# Mutating a minibinder against an ArsR family regulator

The target is a DNA-binding transcriptional regulator of the ArsR family, from an unclassified Ochrobactrum.

Target sequence: MSENDIFKALADPTRRAIYEKLATGSLNASALREGMEISQPAMSQHLAVLRGASLVREEKRGRFVNYEVDPDGLALMAQWLMKYRAYWPARIDALKDLLKDMDQ

Starting binder sequence: SEVKKLLKELYEEQEKNKKPVDELLKKKPEILKKLEGIEGSEKYKKIKEKFAEFESGDYEKLKIFLKVIKAYIEN

Computed backbone of the complex, before any changes:
């Protein structure tokens, strides 16, 4: 499982919206669909992609399934962010250096 | 938890680092207009390449990861 798998799963705006709903608490698929213009089969496919990326996990209670944020996906995103802590400041500094002669 | 505390610290650090990038990207059209006189130069090419680094790839990952992490740490 890699941060690229997470990025691909979250590149779809609908899957981002689903994840953000689940960040507020666990929900079943019907509750997730409220306010979204997607079919039940489309929701099921989105949830499968999110589960495959370790972003969402199932909690089964008998015949009912709730979904919740999976801590494994959060840990992978954190690992990527820690790896790139110095990368972004250095790149903005490099661009600023190229531009400073132009302020004259 | 330790994960949530780490995520909050990472989120705050990365948002601080991202802010000057966002501000510079808003000024990009204005900056490139000022540089029309050296269009074709090696310096102009490097400036465009550096802007392109912030408009694709890893910067998109940064934006997306921060958005979803924010949703989690706020709830």
């Amino acid at each position: 499982m890699s941060e690229n798998d997470i990025f691909k799963a979250l590149a779809d705006p609908t899957r981002r919206a689903i994840y953000e709903k689940l960040a507020t608490g666990s929900l079943n698929a019907s509750a997730l669909r409220e306010g979204m213009e997607i079919s039940q089969p489309a929701m099921s496919q989105h949830l499968a992609v999110l589960r495959g990326a370790s972003l969402v996990r199932e909690e089964k209670r008998g015949r009912f399934v709730n979904y919740e944020v999976d801590p494994d996906g959060l840990a992978l995103m954190a690992q990527w962010l820690m790896k790139y802590r110095a990368y972004w400041p250095a790149r903005i500094d490099a661009l600023k250096d190229l531009l400073k002669d132009m302020d004259q | 938890s330790e994960v949530k505390k780490l995520l909050k610290e990472l989120y705050e650090e990365q948002e601080k680092n991202k802010k000057p990038v966002d501000e510079l990207l808003k000024k990009k059209p204005e900056i490139l207009k000022k540089l029309e006189g050296i269009e074709g130069s090696e310096k102009y090419k490097k400036i465009k390449e550096k802007f392109a680094e912030f408009e694709s790839g890893d910067y998109e990952k940064l934006k997306i990861f921060l958005k979803v992490i924010k949703a989690y740490i706020e709830n």

All structures and binding effects described here were computed, not measured.

## 1. I47T

Ile47, in the binder's second helix, rested against the target's Leu98 and Leu99. For the I47T mutant, predicted affinity held steady. The smaller, more polar threonine only grazed those leucines and Leu95, so close packing here seemed dispensable. The starting design remained the baseline.

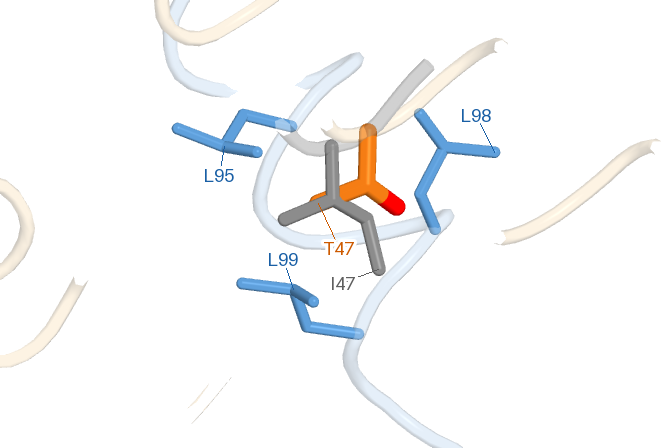
I47T beside the target's Leu95, Leu98 and Leu99, with the old side chain in gray, the new one in orange and target residues in blue. Dashes in these pictures mark polar contacts in a single prediction; the text goes by what most predictions agree on, which may be fewer bonds.

## 2. L24Y

Leu24, in the binder's first helix, touched the target's Ile92 and Leu95. L24Y was predicted to bind more tightly than the baseline. Tyrosine kept both contacts and reached on to Lys96 and Leu99, probably helping by covering more of this largely nonpolar helix face. The binder's Asn17 also gained a hydrogen bond to the backbone of the target's Arg85. This mutant became the baseline.

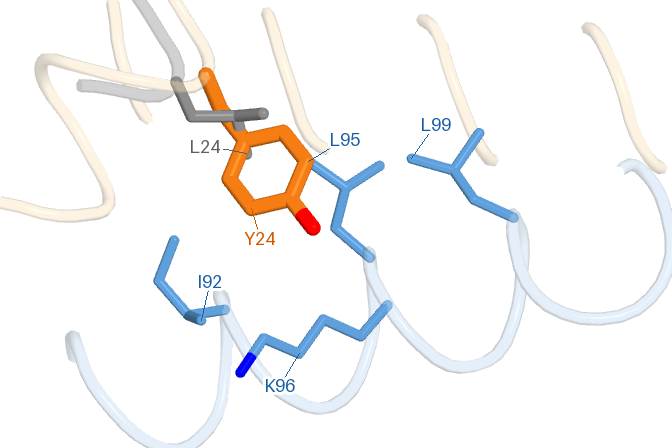
L24Y with the target's Ile92, Leu95, Lys96 and Leu99.

## 3. V21I

One turn earlier, the binder's Val21 sat against the target's Trp88 and Ile92. With V21I in place, the binder outperformed the baseline in the prediction. Isoleucine had the same partners, and Asn17's new hydrogen bond disappeared, so the contacts alone did not explain the gain. The extra carbon may have filled the hydrophobic space more snugly. V21I was carried forward.

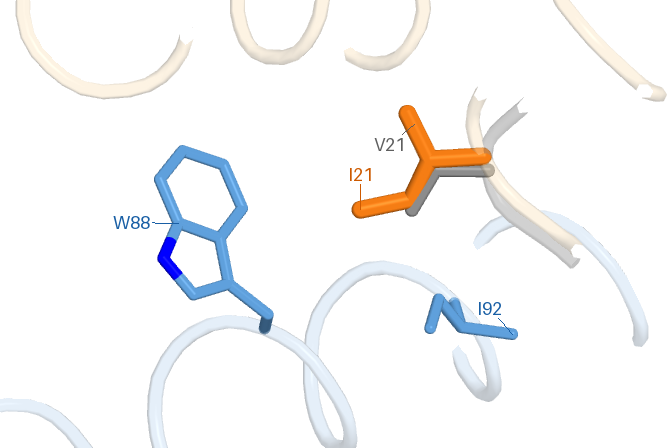
V21I with the target's Trp88 and Ile92.

## 4. Q14I + K61N

Gln14, in the binder's first helix, brushed the target's Leu81, Arg85 and Trp88. Lys61, in the third, formed a salt bridge with the target's Glu3, hydrogen-bonded to Asn4 and lay against Phe7 and Trp80. The binder carrying both mutations was predicted to bind far worse than the baseline.

Ile14 packed against Leu81, while the short, neutral Asn61 kept the aromatic contacts but lost both polar links. The binder's Glu60 and Ile64 also came away from the target's Phe7. A loosened hold on the start of the target chain was a plausible cause, but neither mutation was tested alone. Both were dropped.

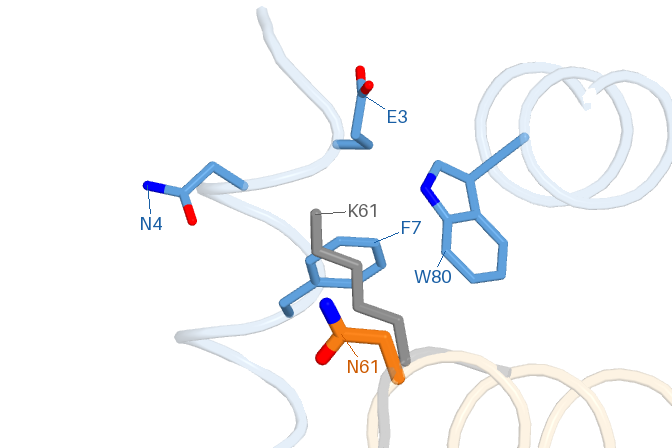
K61N with the target's Glu3, Asn4, Phe7 and Trp80.

## 5. K50I + D58L

Lys50, in the binder's second helix, touched the target's Ala94 and Leu95. Asp58, in the third, lay against the target's Trp80 and Trp88. The predicted change in binding was an increase.

Ile50 added packing against Arg91, and Leu58 extended its contacts to Tyr84 and Tyr87. Removing a positive charge near an arginine could have helped, as could removing a carboxylate from among aromatic rings, so the credit belonged to the pair. Elsewhere, the binder's Gln14 gained a hydrogen bond to the target's Arg85 backbone, while Lys61 lost its bond to the target's Asn4. Both mutations joined the baseline.

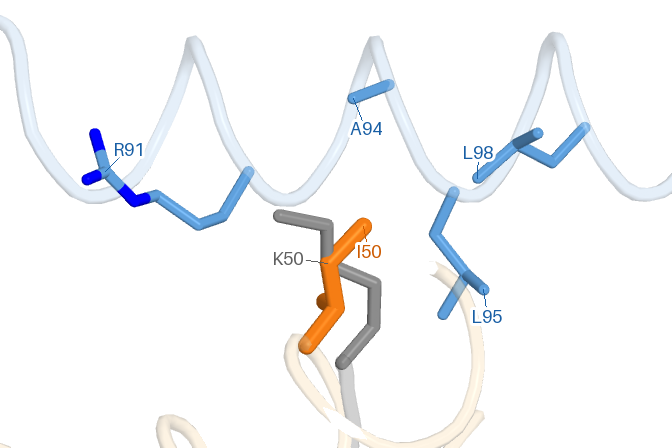
K50I with the target's Arg91, Ala94, Leu95 and Leu98.

## 6. I50Y

The binder's new Ile50 packed against the target's Arg91, Ala94 and Leu95. I50Y yielded a binder expected to grip just as firmly as the baseline. Tyrosine also reached Leu98, to no evident benefit, suggesting that either uncharged side chain covered this patch adequately. Isoleucine stayed.

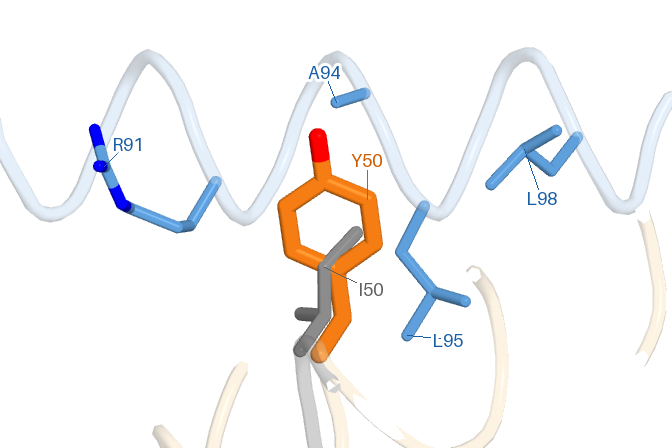
I50Y with the target's Arg91, Ala94, Leu95 and Leu98.

## 7. E9K + F65Y

Glu9, in the binder's first helix, had no lasting contact with the target. Phe65, in the third, nestled among the target's Glu3, Ile6, Phe7, Met77 and Trp80. For this double mutant, computed affinity was about unchanged.

Tyr65 hydrogen-bonded to the Glu3 backbone and added contact with the target's Leu10, while Lys9 brought a positive charge near the target's Arg85. The effects might have cancelled, or both might have been small. Neither mutation was kept.

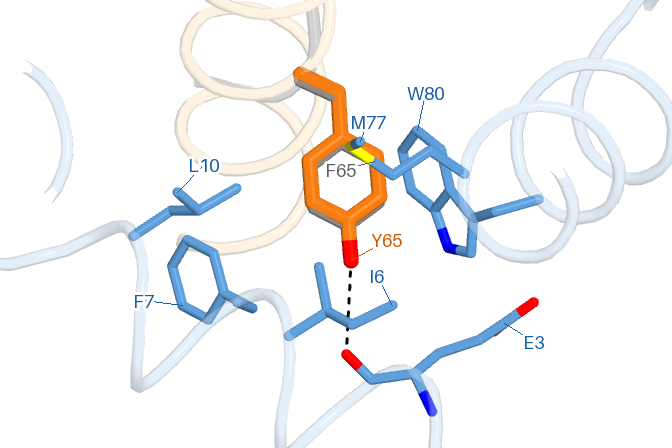
F65Y with the target's Glu3, Ile6, Phe7, Leu10, Met77 and Trp80.

## 8. Q14F + F65Y

The same change to the binder's pocket-filling Phe65 came with a mutation of Gln14, which had been hydrogen-bonded to the target's Arg85 backbone. In the prediction, this pair was probably indistinguishable from the baseline.

Phe14 traded that bond for packing against Leu81, Tyr84, Arg85 and Trp88, and Tyr65 again bonded to Glu3. With two different partners giving the same result, the added hydroxyl at 65 looked tolerated rather than useful. The baseline stood.

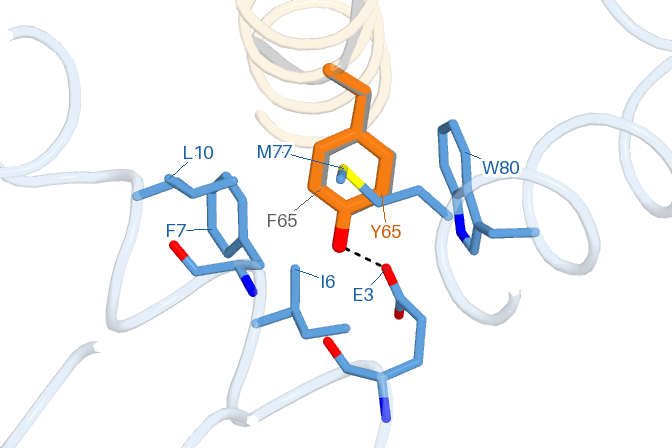
F65Y, from the Q14F + F65Y mutant, with the target's Glu3, Ile6, Phe7, Leu10, Met77 and Trp80.

## 9. I64E

Ile64, in the binder's third helix, leaned on the target's Phe7 and Leu10. With I64E in place, the modelled binder underperformed the baseline.

Glutamate kept the Phe7 contact and formed a salt bridge with Arg16, but let go of Leu10. The binder's Lys67 also lost its salt bridge to the target's Glu20. The new ion pair probably could not repay the cost of putting a charge, which prefers water, against a hydrophobic patch. The mutation was discarded.

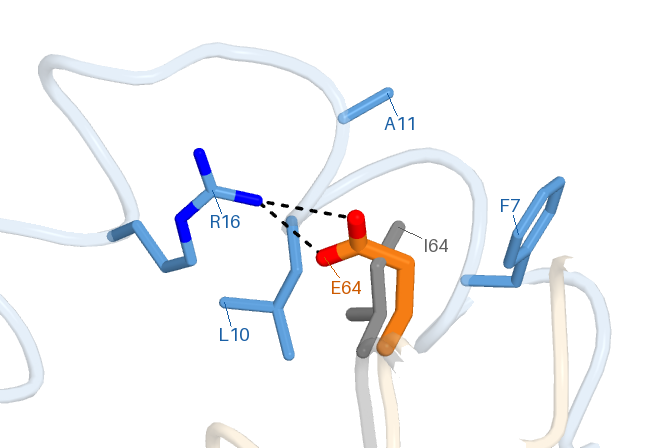
I64E with the target's Phe7, Leu10, Ala11 and Arg16.

## 10. K46Y

Lys46, in the binder's second helix, only skimmed the target's Leu98. The binder carrying K46Y matched the baseline in predicted binding. Tyrosine made equally faint contact, suggesting that this position lay too far toward the rim for a ring to help. Lysine was retained.

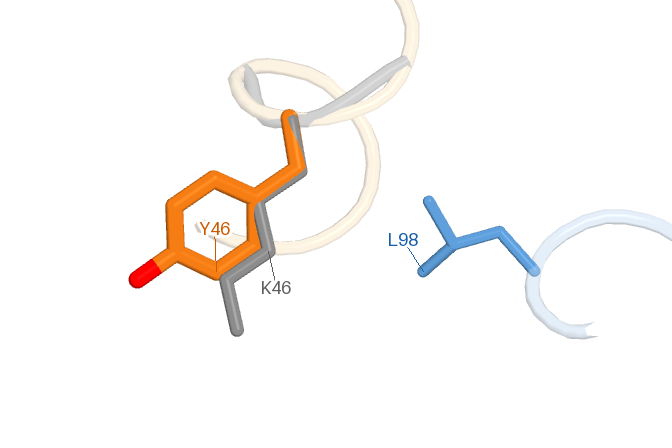
K46Y beside the target's Leu98.

## 11. I64L

The binder's Ile64, with its contacts to the target's Phe7 and Leu10, was changed again, this time to leucine. The predicted change in binding was essentially none.

Leucine preserved both contacts. The binder's Lys67 again lost its bridge to the target's Glu20, so that loss alone was unlikely to explain the I64E result. Hydrophobic character at 64 seemed to matter more than exact branching. Ile64 stayed.

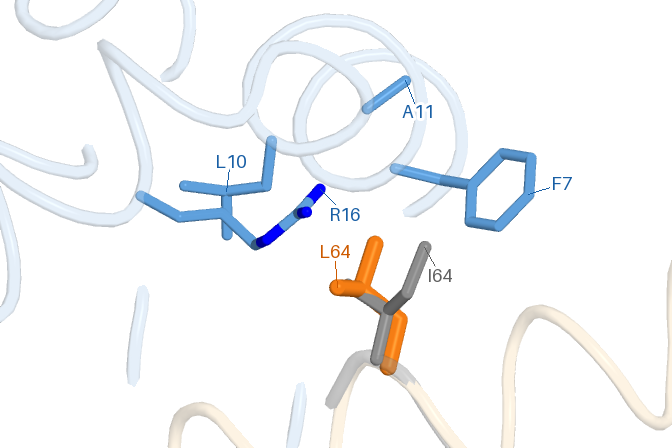
I64L with the target's Phe7, Leu10, Ala11 and Arg16.

## 12. F51V

Phe51, in the binder's second helix, touched the target's Leu95. F51V gave a binder predicted to hold the target about as firmly as the baseline. Valine made no consistent target contact, but the binder's Tyr24, Ile47, Ile50 and Phe54 also surrounded Leu95 in the baseline, which may have made the ring redundant. The mutation was not adopted.

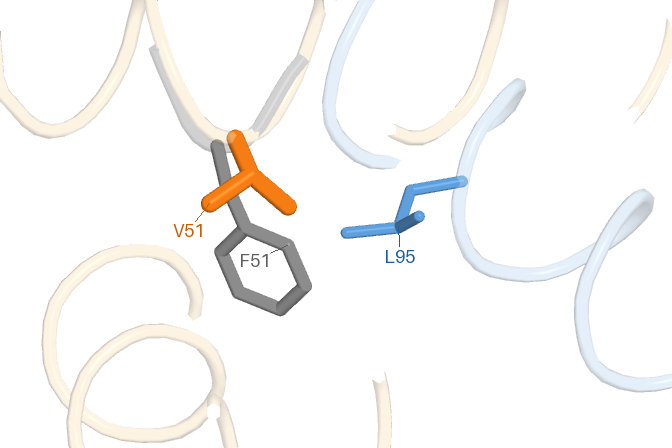
F51V beside the target's Leu95.

## 13. L58G

The binder's Leu58 lay among the target's Trp80, Tyr84, Tyr87 and Trp88. For the L58G mutant, predicted affinity stayed level.

Glycine, which has no side chain, made only glancing contact with the tryptophans. Leucine's packing was therefore unlikely to have driven the gain from K50I + D58L, which may have come from the change at 50, the removal of Asp58, or both. Leu58 remained in the baseline.

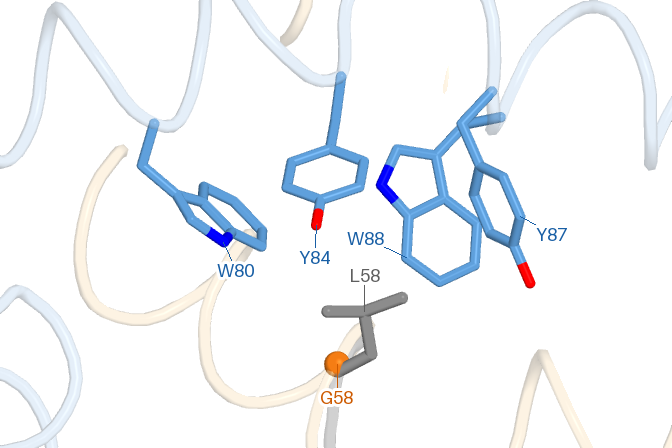
L58G with the target's Trp80, Tyr84, Tyr87 and Trp88.

## 14. N17Q

Asn17, in the binder's first helix, rested on the target's Trp88, Pro89 and Ile92. N17Q came out computationally about even with the baseline. Glutamine offered the same amide on a longer arm and met the same residues, apparently leaving little to gain or lose. Asparagine stayed.

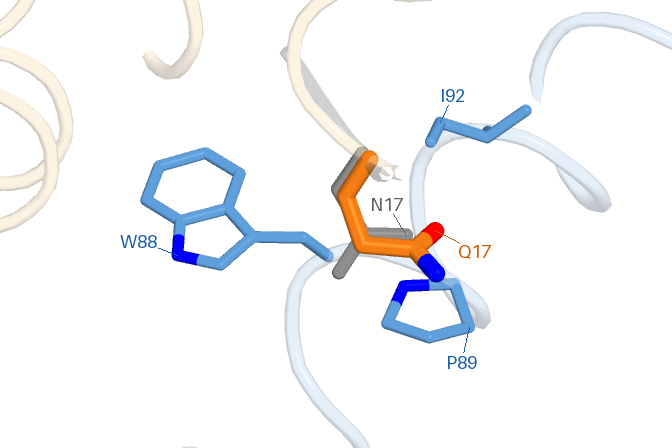
N17Q with the target's Trp88, Pro89 and Ile92.

## 15. K61R + K67R

In the binder's third helix, Lys61 now packed against the target's Glu3, Phe7 and Trp80, while Lys67 formed a salt bridge with the target's Glu20. With both arginines in place, the binder was predicted to match the baseline.

Arg61 hydrogen-bonded to Asn4 and kept the aromatic contacts. Arg67 kept the salt bridge but sat near the like-charged Arg16 of the target. Preserving long, positive side chains probably made these mild changes. Neither was carried forward.

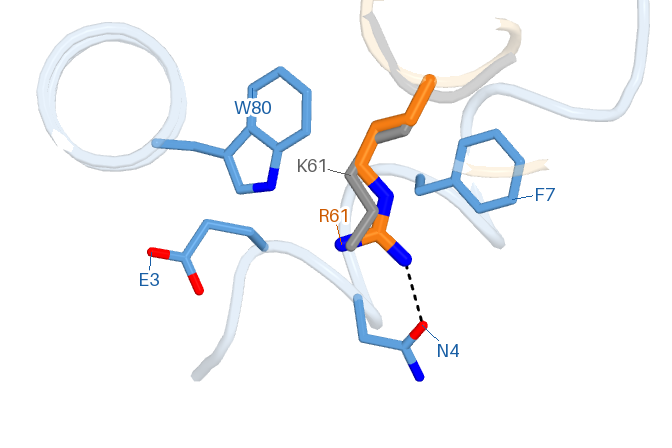
K61R with the target's Glu3, Asn4, Phe7 and Trp80.

## 16. P20T

Pro20, within the binder's first helix, touched the target's Ile92. The binder carrying P20T equalled the baseline in modelled binding. Threonine kept that contact, and although proline often strains a helix, replacing it brought no apparent advantage. The baseline was unchanged.

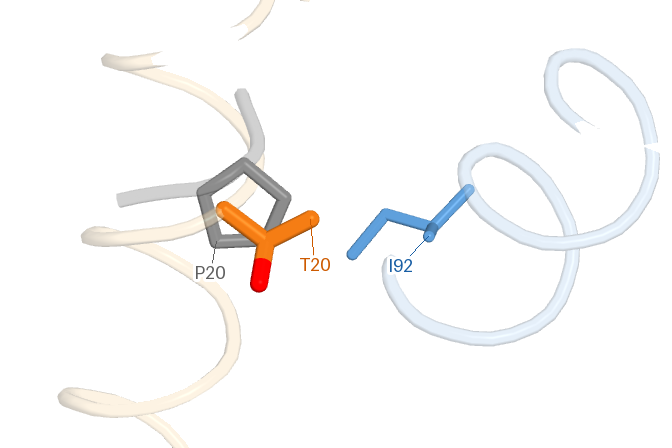
P20T beside the target's Ile92.

## The best design and what the target wants

The best design carried V21I + L24Y + K50I + D58L. It was predicted to bind far better than the starting design, with a confidently modelled interface.

Final binder sequence: SEVKKLLKELYEEQEKNKKPIDEYLKKKPEILKKLEGIEGSEKYKKIKEIFAEFESGLYEKLKIFLKVIKAYIEN

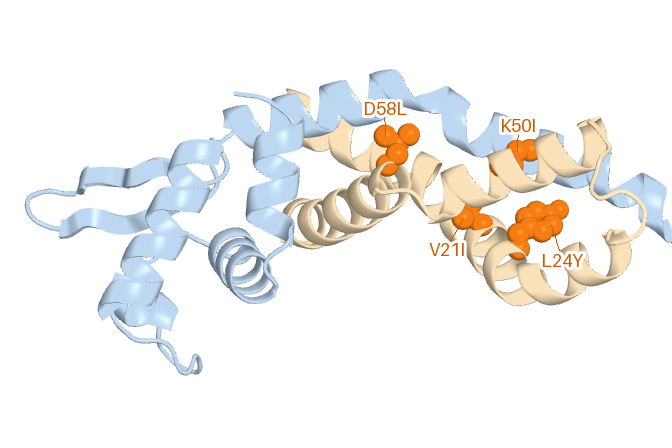
The final complex, with the target in pale blue, the binder in pale orange and the side chains that differ from the start as orange spheres.

The predictions favored hydrophobic coverage of the target helix bearing Ile92, Leu95 and Leu99. The clearest gains came from isoleucine at binder position 21 and tyrosine at 24. Position 50 suited an uncharged isoleucine or tyrosine, while 58 accepted leucine or glycine, so bulk there appeared optional. The binder's Phe54 and Leu62 also packed against the target's Trp88, though neither was tested.

Around the target's Phe7 and Leu10, the predictions favored isoleucine or leucine at binder position 64, and accepted phenylalanine or tyrosine at 65. A long, positive side chain at 61 looked the safer choice, although it was never varied alone. Binder positions 17, 20, 46, 47 and 51 tolerated the substitutions tried.

The changes to avoid, according to these predictions, were glutamate at 64, even with a salt bridge on offer, and the Q14I + K61N combination. Extra contacts did not reliably improve predicted binding, and the designs that gained were those placing nonpolar surface against the target's own.